# Shaping a minibinder against a Cronobacter OmpA family protein

The binder covered a stretch of β-sheet on an OmpA family protein from Cronobacter, together with the loops around it. This surface mixed hydrophobic and aromatic side chains with acidic and basic ones.

Target sequence: MIDRDRNVPFFSSKAPVSLFSSGSARLRPHASAALQPLLLLVNQHPGRRFLIIGHSDNTGSPEVNRQLSVSRAIAVREWLVKTTRRSATQFEVYGSGASDPVASNDSEMGRELNRRVEAIALPVDAMKIRKFDNE

Starting binder, 75 residues: SEFSDEELKEGFKKLIKKRPKLARIVIKFMLKSKEYREALKRSGVLELAKENYSKEELEELRKVYEKHVKIDEEQ

Modelled complex:
Amino acid sequence: MIDRDRNVPFFSSKAPVSLFSSGSARLRPHASAALQPLLLLVNQHPGRRFLIIGHSDNTGSPEVNRQLSVSRAIAVREWLVKTTRRSATQFEVYGSGASDPVASNDSEMGRELNRRVEAIALPVDAMKIRKFDNE
Amino acid sequence: SEFSDEELKEGFKKLIKKRPKLARIVIKFMLKSKEYREALKRSGVLELAKENYSKEELEELRKVYEKHVKIDEEQ
């Protein structure tokens, strides 16, 4: 096995919330293009588990934002499971609502950056699941 | 683990500084798996978390830890 992740414990990628229909967790018909960075991350790390996190900006109520961000993370996980044929157990979901901004919520540009779904590839499990392909 | 304990600790140290809520979420998720839980303990990341999170935030992590230790014992 040649693993060249250089002992980096975390990898992440993100997709913008614009991949959803407005105010919903329903993926638009063309969402696959916006999801390619997440798909690439998942395909590049076959032995890792992933955390899929929905994020919102600070507009609206905190509980609505949290619930919507959870639903959006679920939709992305379901798309990834279907597209990659990996077990759903390799993906956990979380909705952060507005609690973890990456940019200022005081400008529309910052709010747009905060409206995202993020995927985190976790450190490689010491008991790698796929060590052999013939069982 | 295929990472050294120091590499894992340094990675979390950077993540906690830059994205403390994300780091806590990642720790919470990793606590659900026996191998990750032991790696977090062995590397000193759990001690790092005690230094960086509030009592309420740490209580949430403790509950996840205890729940999943019990689940592992039942399997």
């Amino acid at each position: 096995m040649i693993d060249r992740d250089r002992n980096v414990p975390f990898f992440s990628s993100k997709a913008p919330v614009s991949l959803f229909s407005s105010g919903s967790a329903r993926l638009r018909p063309h969402a696959s293009a916006a999801l390619q960075p997440l798909l690439l991350l998942v395909n590049q790390h076959p032995g890792r588990r992933f955390l899929i996190i929905g994020h919102s900006d600070n507009t609206g109520s905190p509980e609505v934002n949290r619930q919507l961000s959870v639903s959006r993370a679920i939709a992305v996980r379901e798309w990834l499971v279907k597209t990659t044929r990996r077990s759903a157990t390799q993906f956990e979901v979380y909705g952060s609502g507005a609690s973890d901004p990456v940019a200022s919520n005081d400008s529309e540009m910052g709010r747009e950056l905060n409206r995202r779904v993020e995927a985190i590839a976790l450190p490689v499990d010491a008991m790698k699941i796929r060590k052999f392909d013939n069982e | 683990s295929e990472f050294s304990d120091e590499e894992l600790k340094e990675g979390f140290k950077k993540l906690i500084k830059k994205r403390p809520k994300l780091a806590r979420i990642v720790i919470k998720f990793m606590l659900k798996s026996k191998e990750y839980r032991e790696a977090l303990k062995r590397s000193g990341v759990l001690e790092l978390a005690k230094e960086n999170y509030s009592k309420e935030e740490l209580e949430e992590l403790r509950k996840v830890y205890e729940k999943h230790v019990k689940i592992d014992e039942e399997q």

At the start, the binder's first helix lay against target Pro9 and Phe10, its second crossed the sheet at Leu51, Tyr94 and Ile120, and its third met the loop around Pro123. Each step altered the template, meaning the best design so far. All structures and binding effects here were computed, not measured, and may be mistaken.

## Step 1: Glu7Lys + Val26Tyr

Computed binding went down with Glu7Lys + Val26Tyr. Position 7, in helix 1, had little contact before or after. In helix 2, Val26 had rested on target Phe10, whereas tyrosine reached Ile120, Leu122 and Pro123 and hydrogen-bonded to the Ala121 backbone. The binder shifted and its Phe3 lost contacts, perhaps to accommodate the larger ring.

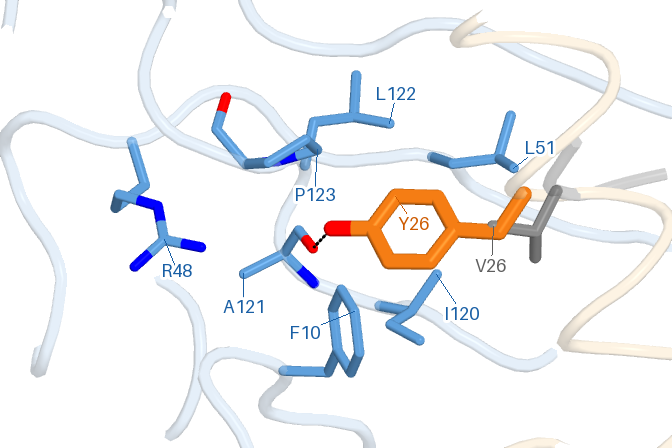
Val26Tyr near target Phe10, Ile120 and Pro123, with the old side chain gray, the new one orange and target residues blue. Dashes in these pictures mark polar contacts in a single prediction; a bond that most other predictions lack is treated as absent in the text.

## Step 2: Glu2Trp + Ile25Arg

Glu2Trp + Ile25Arg underperformed badly in silico. Position 2, in the N-terminal loop, touched target Val124 either way. In helix 2, Ile25 had packed against target Tyr94; arginine instead hydrogen-bonded to Ser96 and Ser99 and paired with Asp100. The binder moved and its Arg19 lost Asp100, suggesting that the arginines competed.

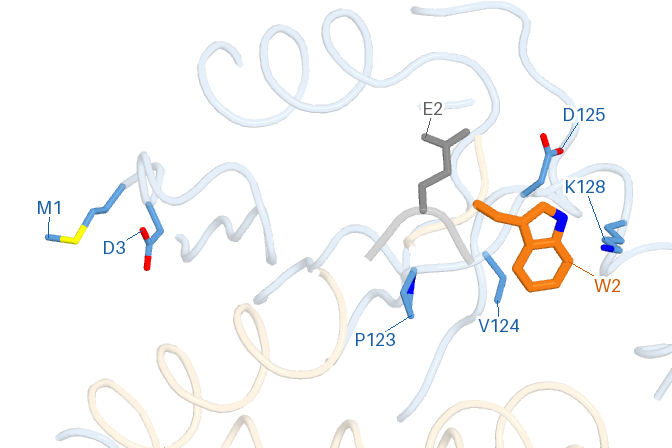
Glu2Trp beside target Pro123, Val124 and Asp125.

## Step 3: Tyr36His

Tyr36His made the design more likely to bind, by the model, and it became the template. The smaller ring in helix 3 kept the contact with target Leu122 and the hydrogen bond to the Pro123 backbone, but no longer packed on Pro123. Binder Phe3 meanwhile traded target Asn7 and Val8 for Arg4 and Phe10, so the benefit may have been indirect.

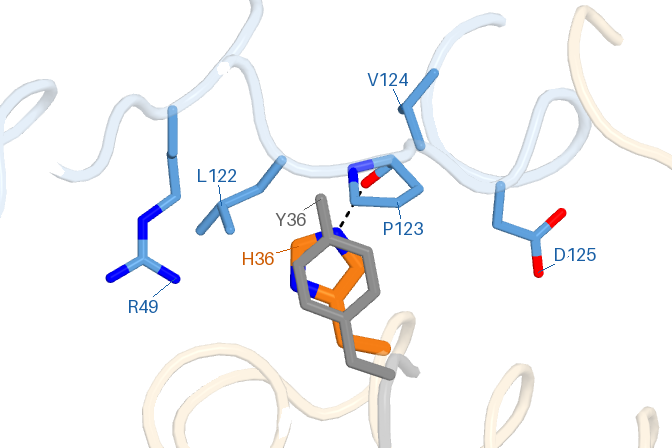
Tyr36His beside target Leu122 and Pro123.

## Step 4: Leu22Phe

Leu22Phe was expected to hurt. Leucine in helix 2 had only grazed the target, while phenylalanine packed against Phe10, Ile53 and Ile120. Binder Phe3 lost target Arg4, but the contacts offered no clear explanation.

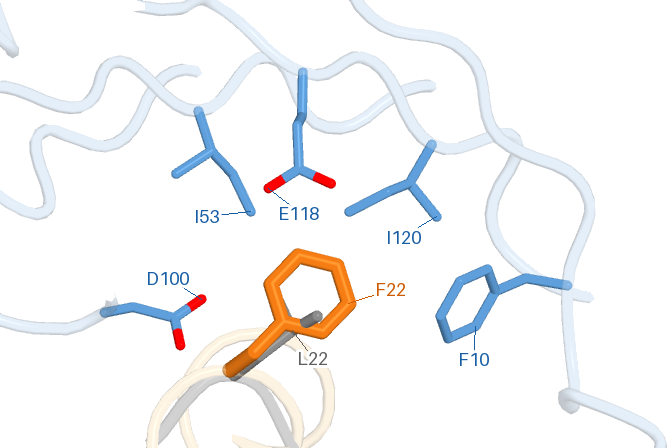
Leu22Phe among target Phe10, Ile53 and Ile120.

## Step 5: Phe3Leu + Leu15Thr

Phe3Leu + Leu15Thr left computed binding about level, and the template stayed. Phe3, in the N-terminal loop, had touched target Arg4, Pro9, Phe10 and Phe11; leucine kept only Pro9. Thr15 in helix 1 held Phe10 but released Pro9. Binder Leu22 gained target Phe10, possibly compensating.

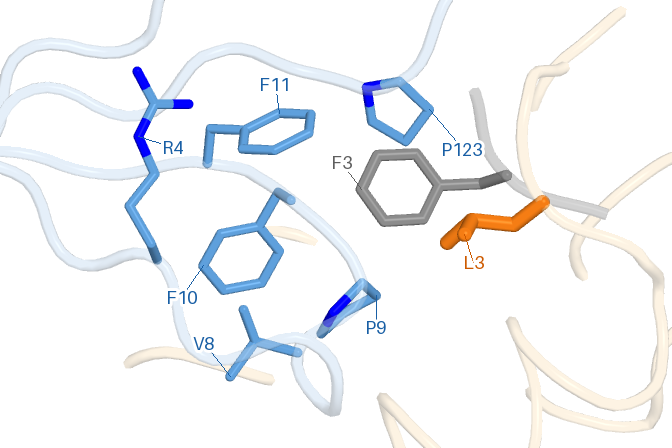
Phe3Leu near target Arg4, Pro9, Phe10 and Phe11.

## Step 6: Arg19Phe

With Arg19Phe, computed binding fell steeply. From the loop between helices 1 and 2, arginine had formed salt bridges with target Asp100 and Glu118, despite the like charge of nearby Arg116. Phenylalanine, unable to pair with acids, lay against target Phe10 in a shifted pose. The bridges had probably anchored the binder.

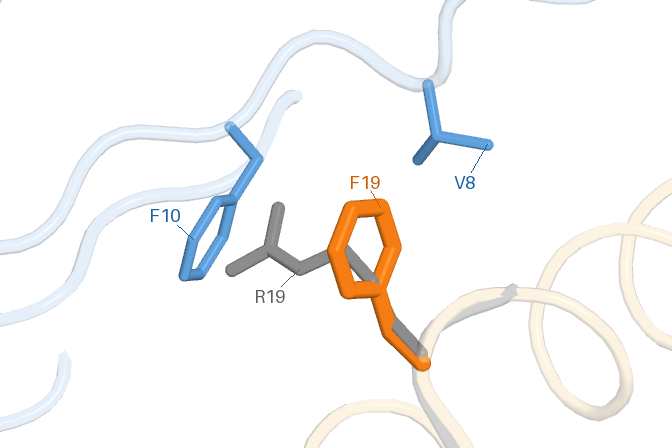
Arg19Phe near target Val8 and Phe10, with the old binder superimposed on the new pose.

## Step 7: Leu15Phe + Arg42Asn

The model rated Leu15Phe + Arg42Asn less likely to bind. Phe15 kept target Phe10 but lost Pro9, and neutral Asn42 in helix 3 gave up a salt bridge to target Asp125. The bridge from binder Lys32 to target Glu92 also disappeared. Either change could have been responsible.

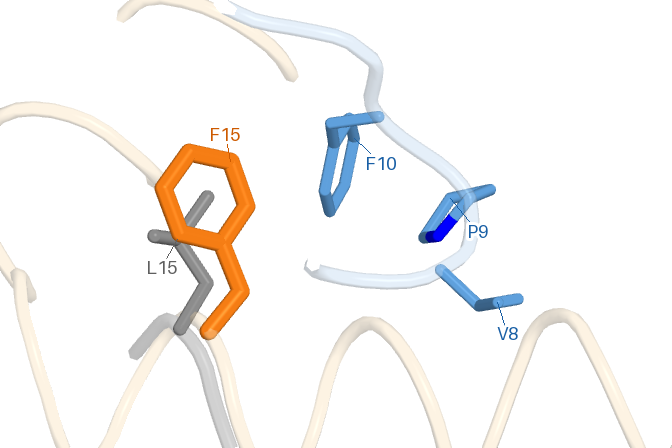
Leu15Phe beside target Val8, Pro9 and Phe10.

## Step 8: Arg19Lys + Glu35Gly

Arg19Lys + Glu35Gly underperformed in silico. Lysine kept the charge but made no lasting contact, perhaps because spanning target Asp100 and Glu118 required arginine's longer reach and broad guanidinium group. Gly35 largely surrendered glutamate's contacts with target Asp125 and Lys128, and may also have loosened helix 3.

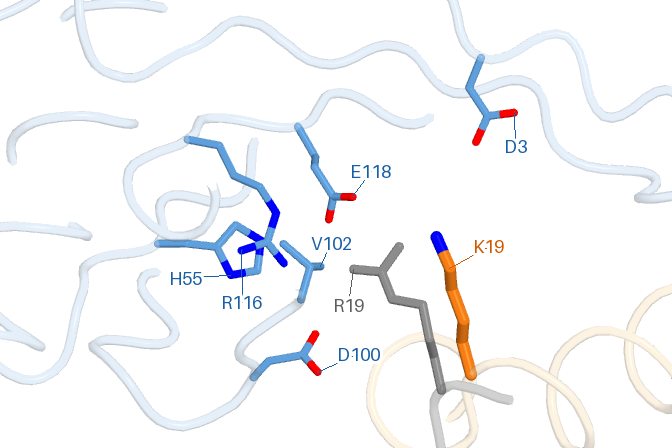
Arg19Lys near target Asp100, Arg116 and Glu118.

## Step 9: Ser1Met + Phe29Tyr

Ser1Met + Phe29Tyr was expected to hurt considerably. Neither terminal residue held the target. Phe29 in helix 2 had packed on target Leu51, Glu92 and Tyr94, and tyrosine lost the last of these. Its hydroxyl may have been costly to bury against the sheet, though that change was not tested alone.

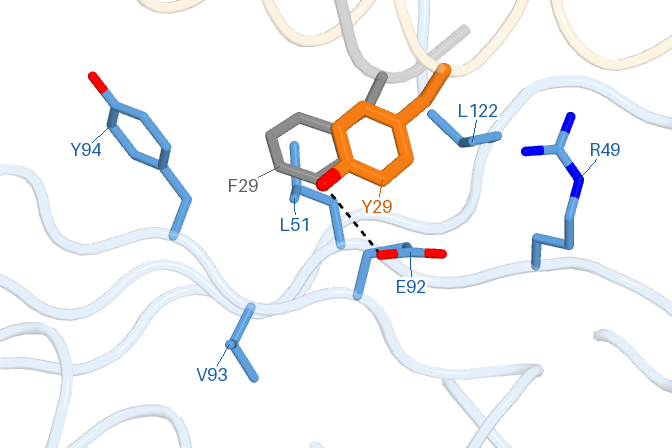
Phe29Tyr over target Leu51, Glu92 and Tyr94.

## Step 10: Gly11Leu + Arg19Tyr

Gly11Leu + Arg19Tyr left the design far less likely to bind, by the model. No reliable pose emerged, so new contacts could not be read. Tyrosine removed the charge that had paired with target Asp100 and Glu118, and leucine added bulk where helix 1 had skimmed target Asn7, Val8 and Pro9.

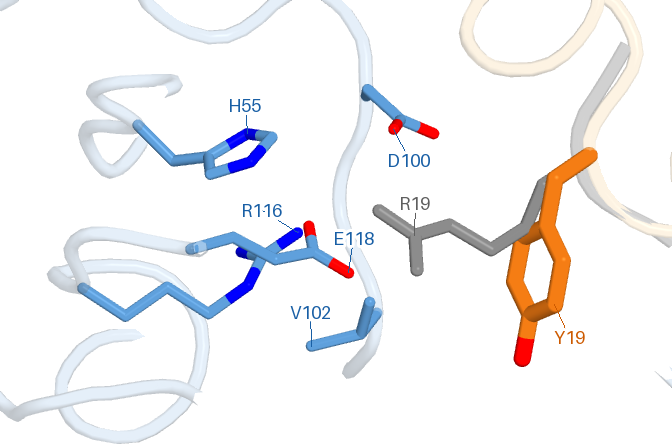
Arg19Tyr near target Asp100 and Glu118, with the variant superimposed on the earlier design's pose.

## Step 11: Phe3Ala + Leu22Val

Computed binding dropped with Phe3Ala + Leu22Val. Alanine lost the ring's contacts with the target's N-terminal segment and merely brushed Pro123, while Val22 touched target Ile53. The pose shifted and binder Val26 left target Phe10. Shrinking two hydrophobic side chains plausibly loosened the fit.

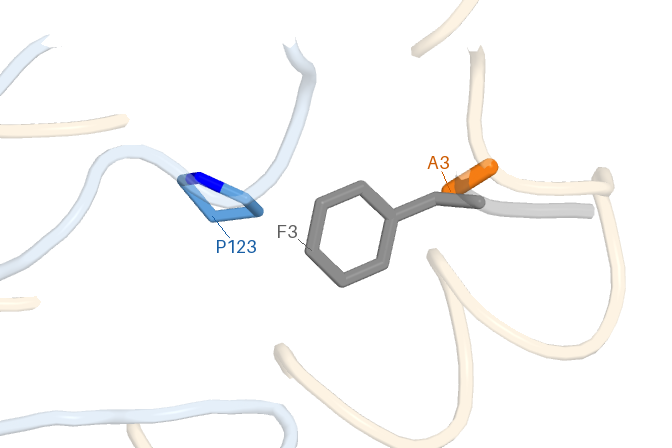
Phe3Ala near target Pro123, with the old binder superimposed on the new pose.

## Step 12: Phe3Tyr + Lys21Arg

In silico, Phe3Tyr + Lys21Arg underperformed the template. Tyr3 lay on target Pro9 and Pro123, away from Arg4, Phe10 and Phe11. In helix 2, Arg21 hydrogen-bonded to the backbone of target Ser99, a residue lysine had simply touched. The binder shifted and its Lys32 lost target Glu92, which may have outweighed the new bond.

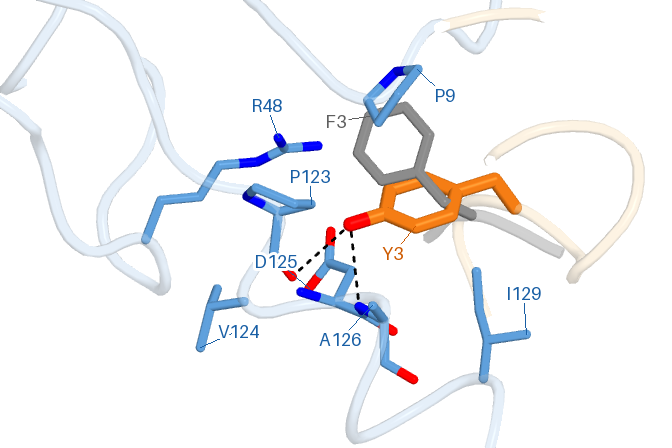
Phe3Tyr near target Pro9 and Pro123, with the old binder superimposed on the new pose.

## Step 13: Glu2Lys + Phe12Tyr

Glu2Lys + Phe12Tyr was expected to hurt binding. Glu2 had paired with target Arg48 and touched Val124; lysine lost both and lay against Ile129. Position 12 in helix 1 kept target Pro9, making the charge reversal the likelier cause.

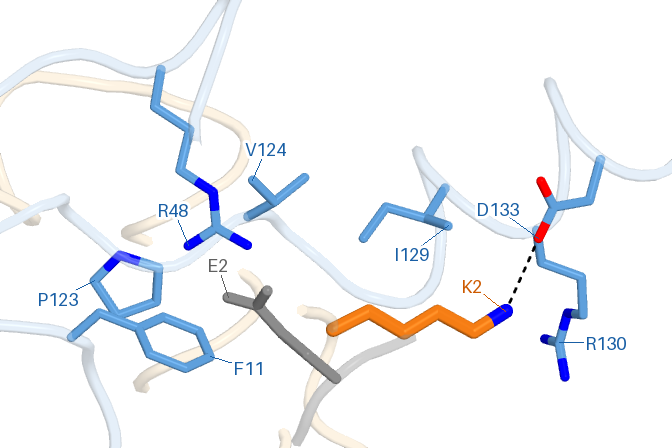
Glu2Lys near target Arg48, Val124 and Ile129.

## Step 14: Ile25Phe

Ile25Phe sent computed binding sharply down. Both side chains packed against target Tyr94, so the contacts did not explain the drop. A rigid ring may have fitted poorly where compact, branched isoleucine had sat.

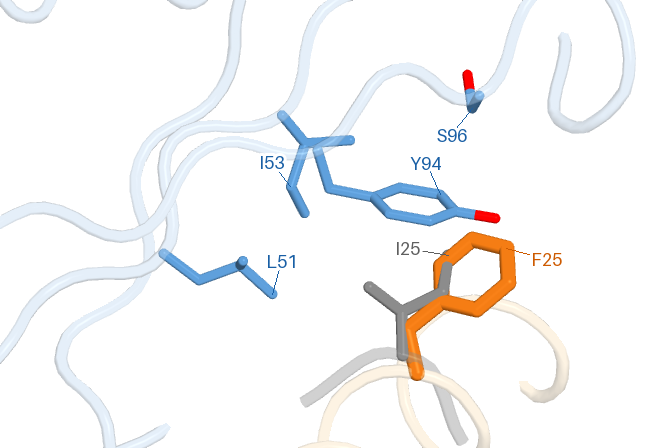
Ile25Phe over target Leu51, Ile53 and Tyr94.

## Step 15: Ile25Gln

By the model, Ile25Gln was much less likely to bind. Glutamine still packed on target Tyr94 and added a hydrogen bond to it, while binder Phe3 lost most of its contacts. With arginine and phenylalanine also faring poorly, position 25 seemed to need both isoleucine's shape and its nonpolar character.

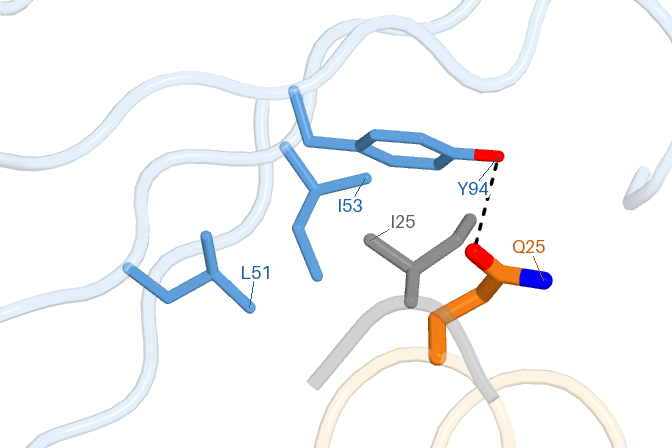
Ile25Gln beside target Leu51, Ile53 and Tyr94.

## Step 16: Leu22Pro + Phe29Arg

Leu22Pro + Phe29Arg underperformed by a wide margin in silico. Pro22 touched target Ile53 but may have distorted helix 2. Arg29 paired with target Glu92, yet abandoned Leu51 and Tyr94 and approached the positive Arg49. The pose shifted. As in step 9, position 29 had become more polar and lost its hold on target Tyr94.

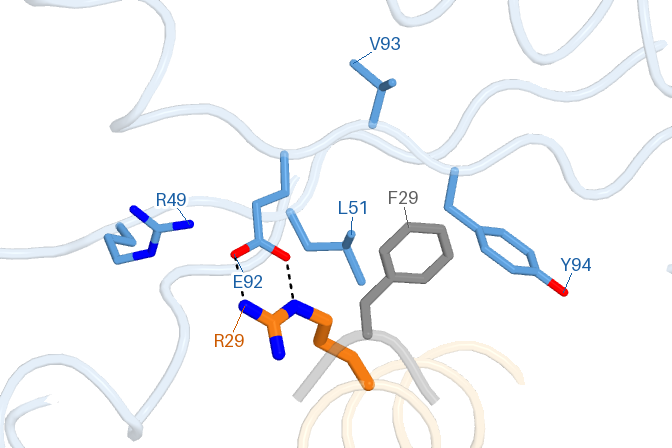
Phe29Arg near target Arg49, Leu51 and Glu92.

## Step 17: Leu8Phe + Lys21Tyr

Computed binding went up with Leu8Phe + Lys21Tyr, and both were carried forward. Phe8 in helix 1 kept target Pro123 and added Pro9. Where Lys21 had touched only target Ser99, tyrosine packed against Tyr94, Ser96, Ser99 and Asp100 and hydrogen-bonded to Tyr94. A ring with a hydroxyl plausibly suited this partly polar edge, although the two changes were not separated.

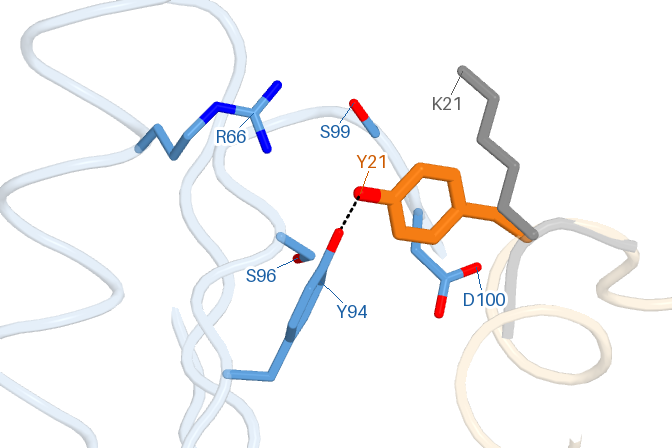
Lys21Tyr among target Tyr94, Ser96, Ser99 and Asp100.

## Step 18: Phe8Leu + Ser33Phe

Phe8Leu + Ser33Phe outperformed the template in silico and replaced it. Restoring Leu8 gave up target Pro9 and kept Pro123. In the loop after helix 2, Ser33 had scarcely reached target Arg49, whereas phenylalanine packed on Arg49 and Glu92, presumably against their aliphatic stems. Binder His36 lost its bond to the target Pro123 backbone, bonding to that of Val124 in this design. Either change could have contributed.

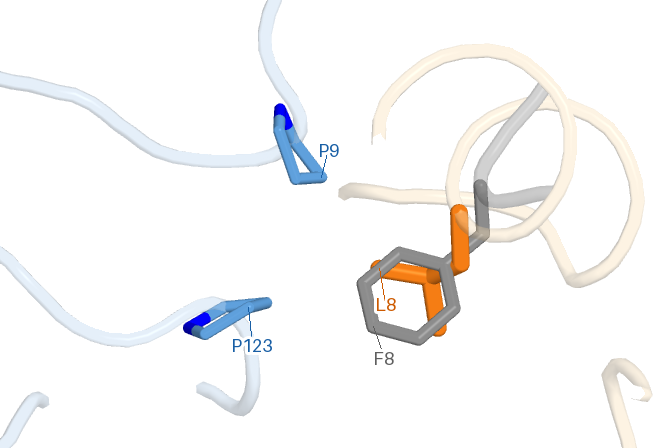
Phe8Leu beside target Pro9 and Pro123.

## What the target wants from a binder

The best design came from step 18 and carried Lys21Tyr + Ser33Phe + Tyr36His. Its interface was modelled with confidence, and it was predicted to be far more likely to bind than the starting design.

Final binder: SEFSDEELKEGFKKLIKKRPYLARIVIKFMLKFKEHREALKRSGVLELAKENYSKEELEELRKVYEKHVKIDEEQ

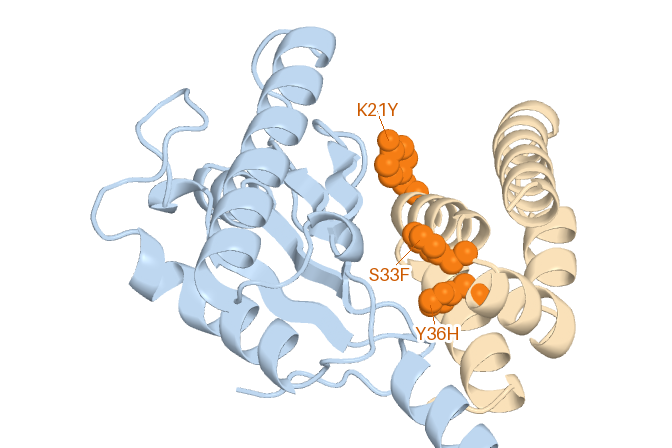
The final complex, with the target pale blue, the binder pale orange and side chains differing from the start as orange spheres.

The predictions favored a hydrophobic face on helix 2, with Ile25 on target Tyr94 and Phe29 across Leu51, Glu92 and Tyr94. Beside it they favored Arg19, bridging target Asp100 and Glu118. Every design that replaced one of these three lost ground.

Around that core, they favored histidine over tyrosine at binder position 36. With less certainty, since the changes came in pairs, they favored Tyr21 by target Ser99, Phe33 by Arg49, an acid at position 2 facing Arg48, and phenylalanine or leucine at position 3 against Pro9.

They argued against removing arginine from position 19, placing polar groups at 25 or 29, and putting aromatic rings at 22 or 25. Added contacts alone were a poor guide, as several designs gained a hydrogen bond or salt bridge while their computed binding fell.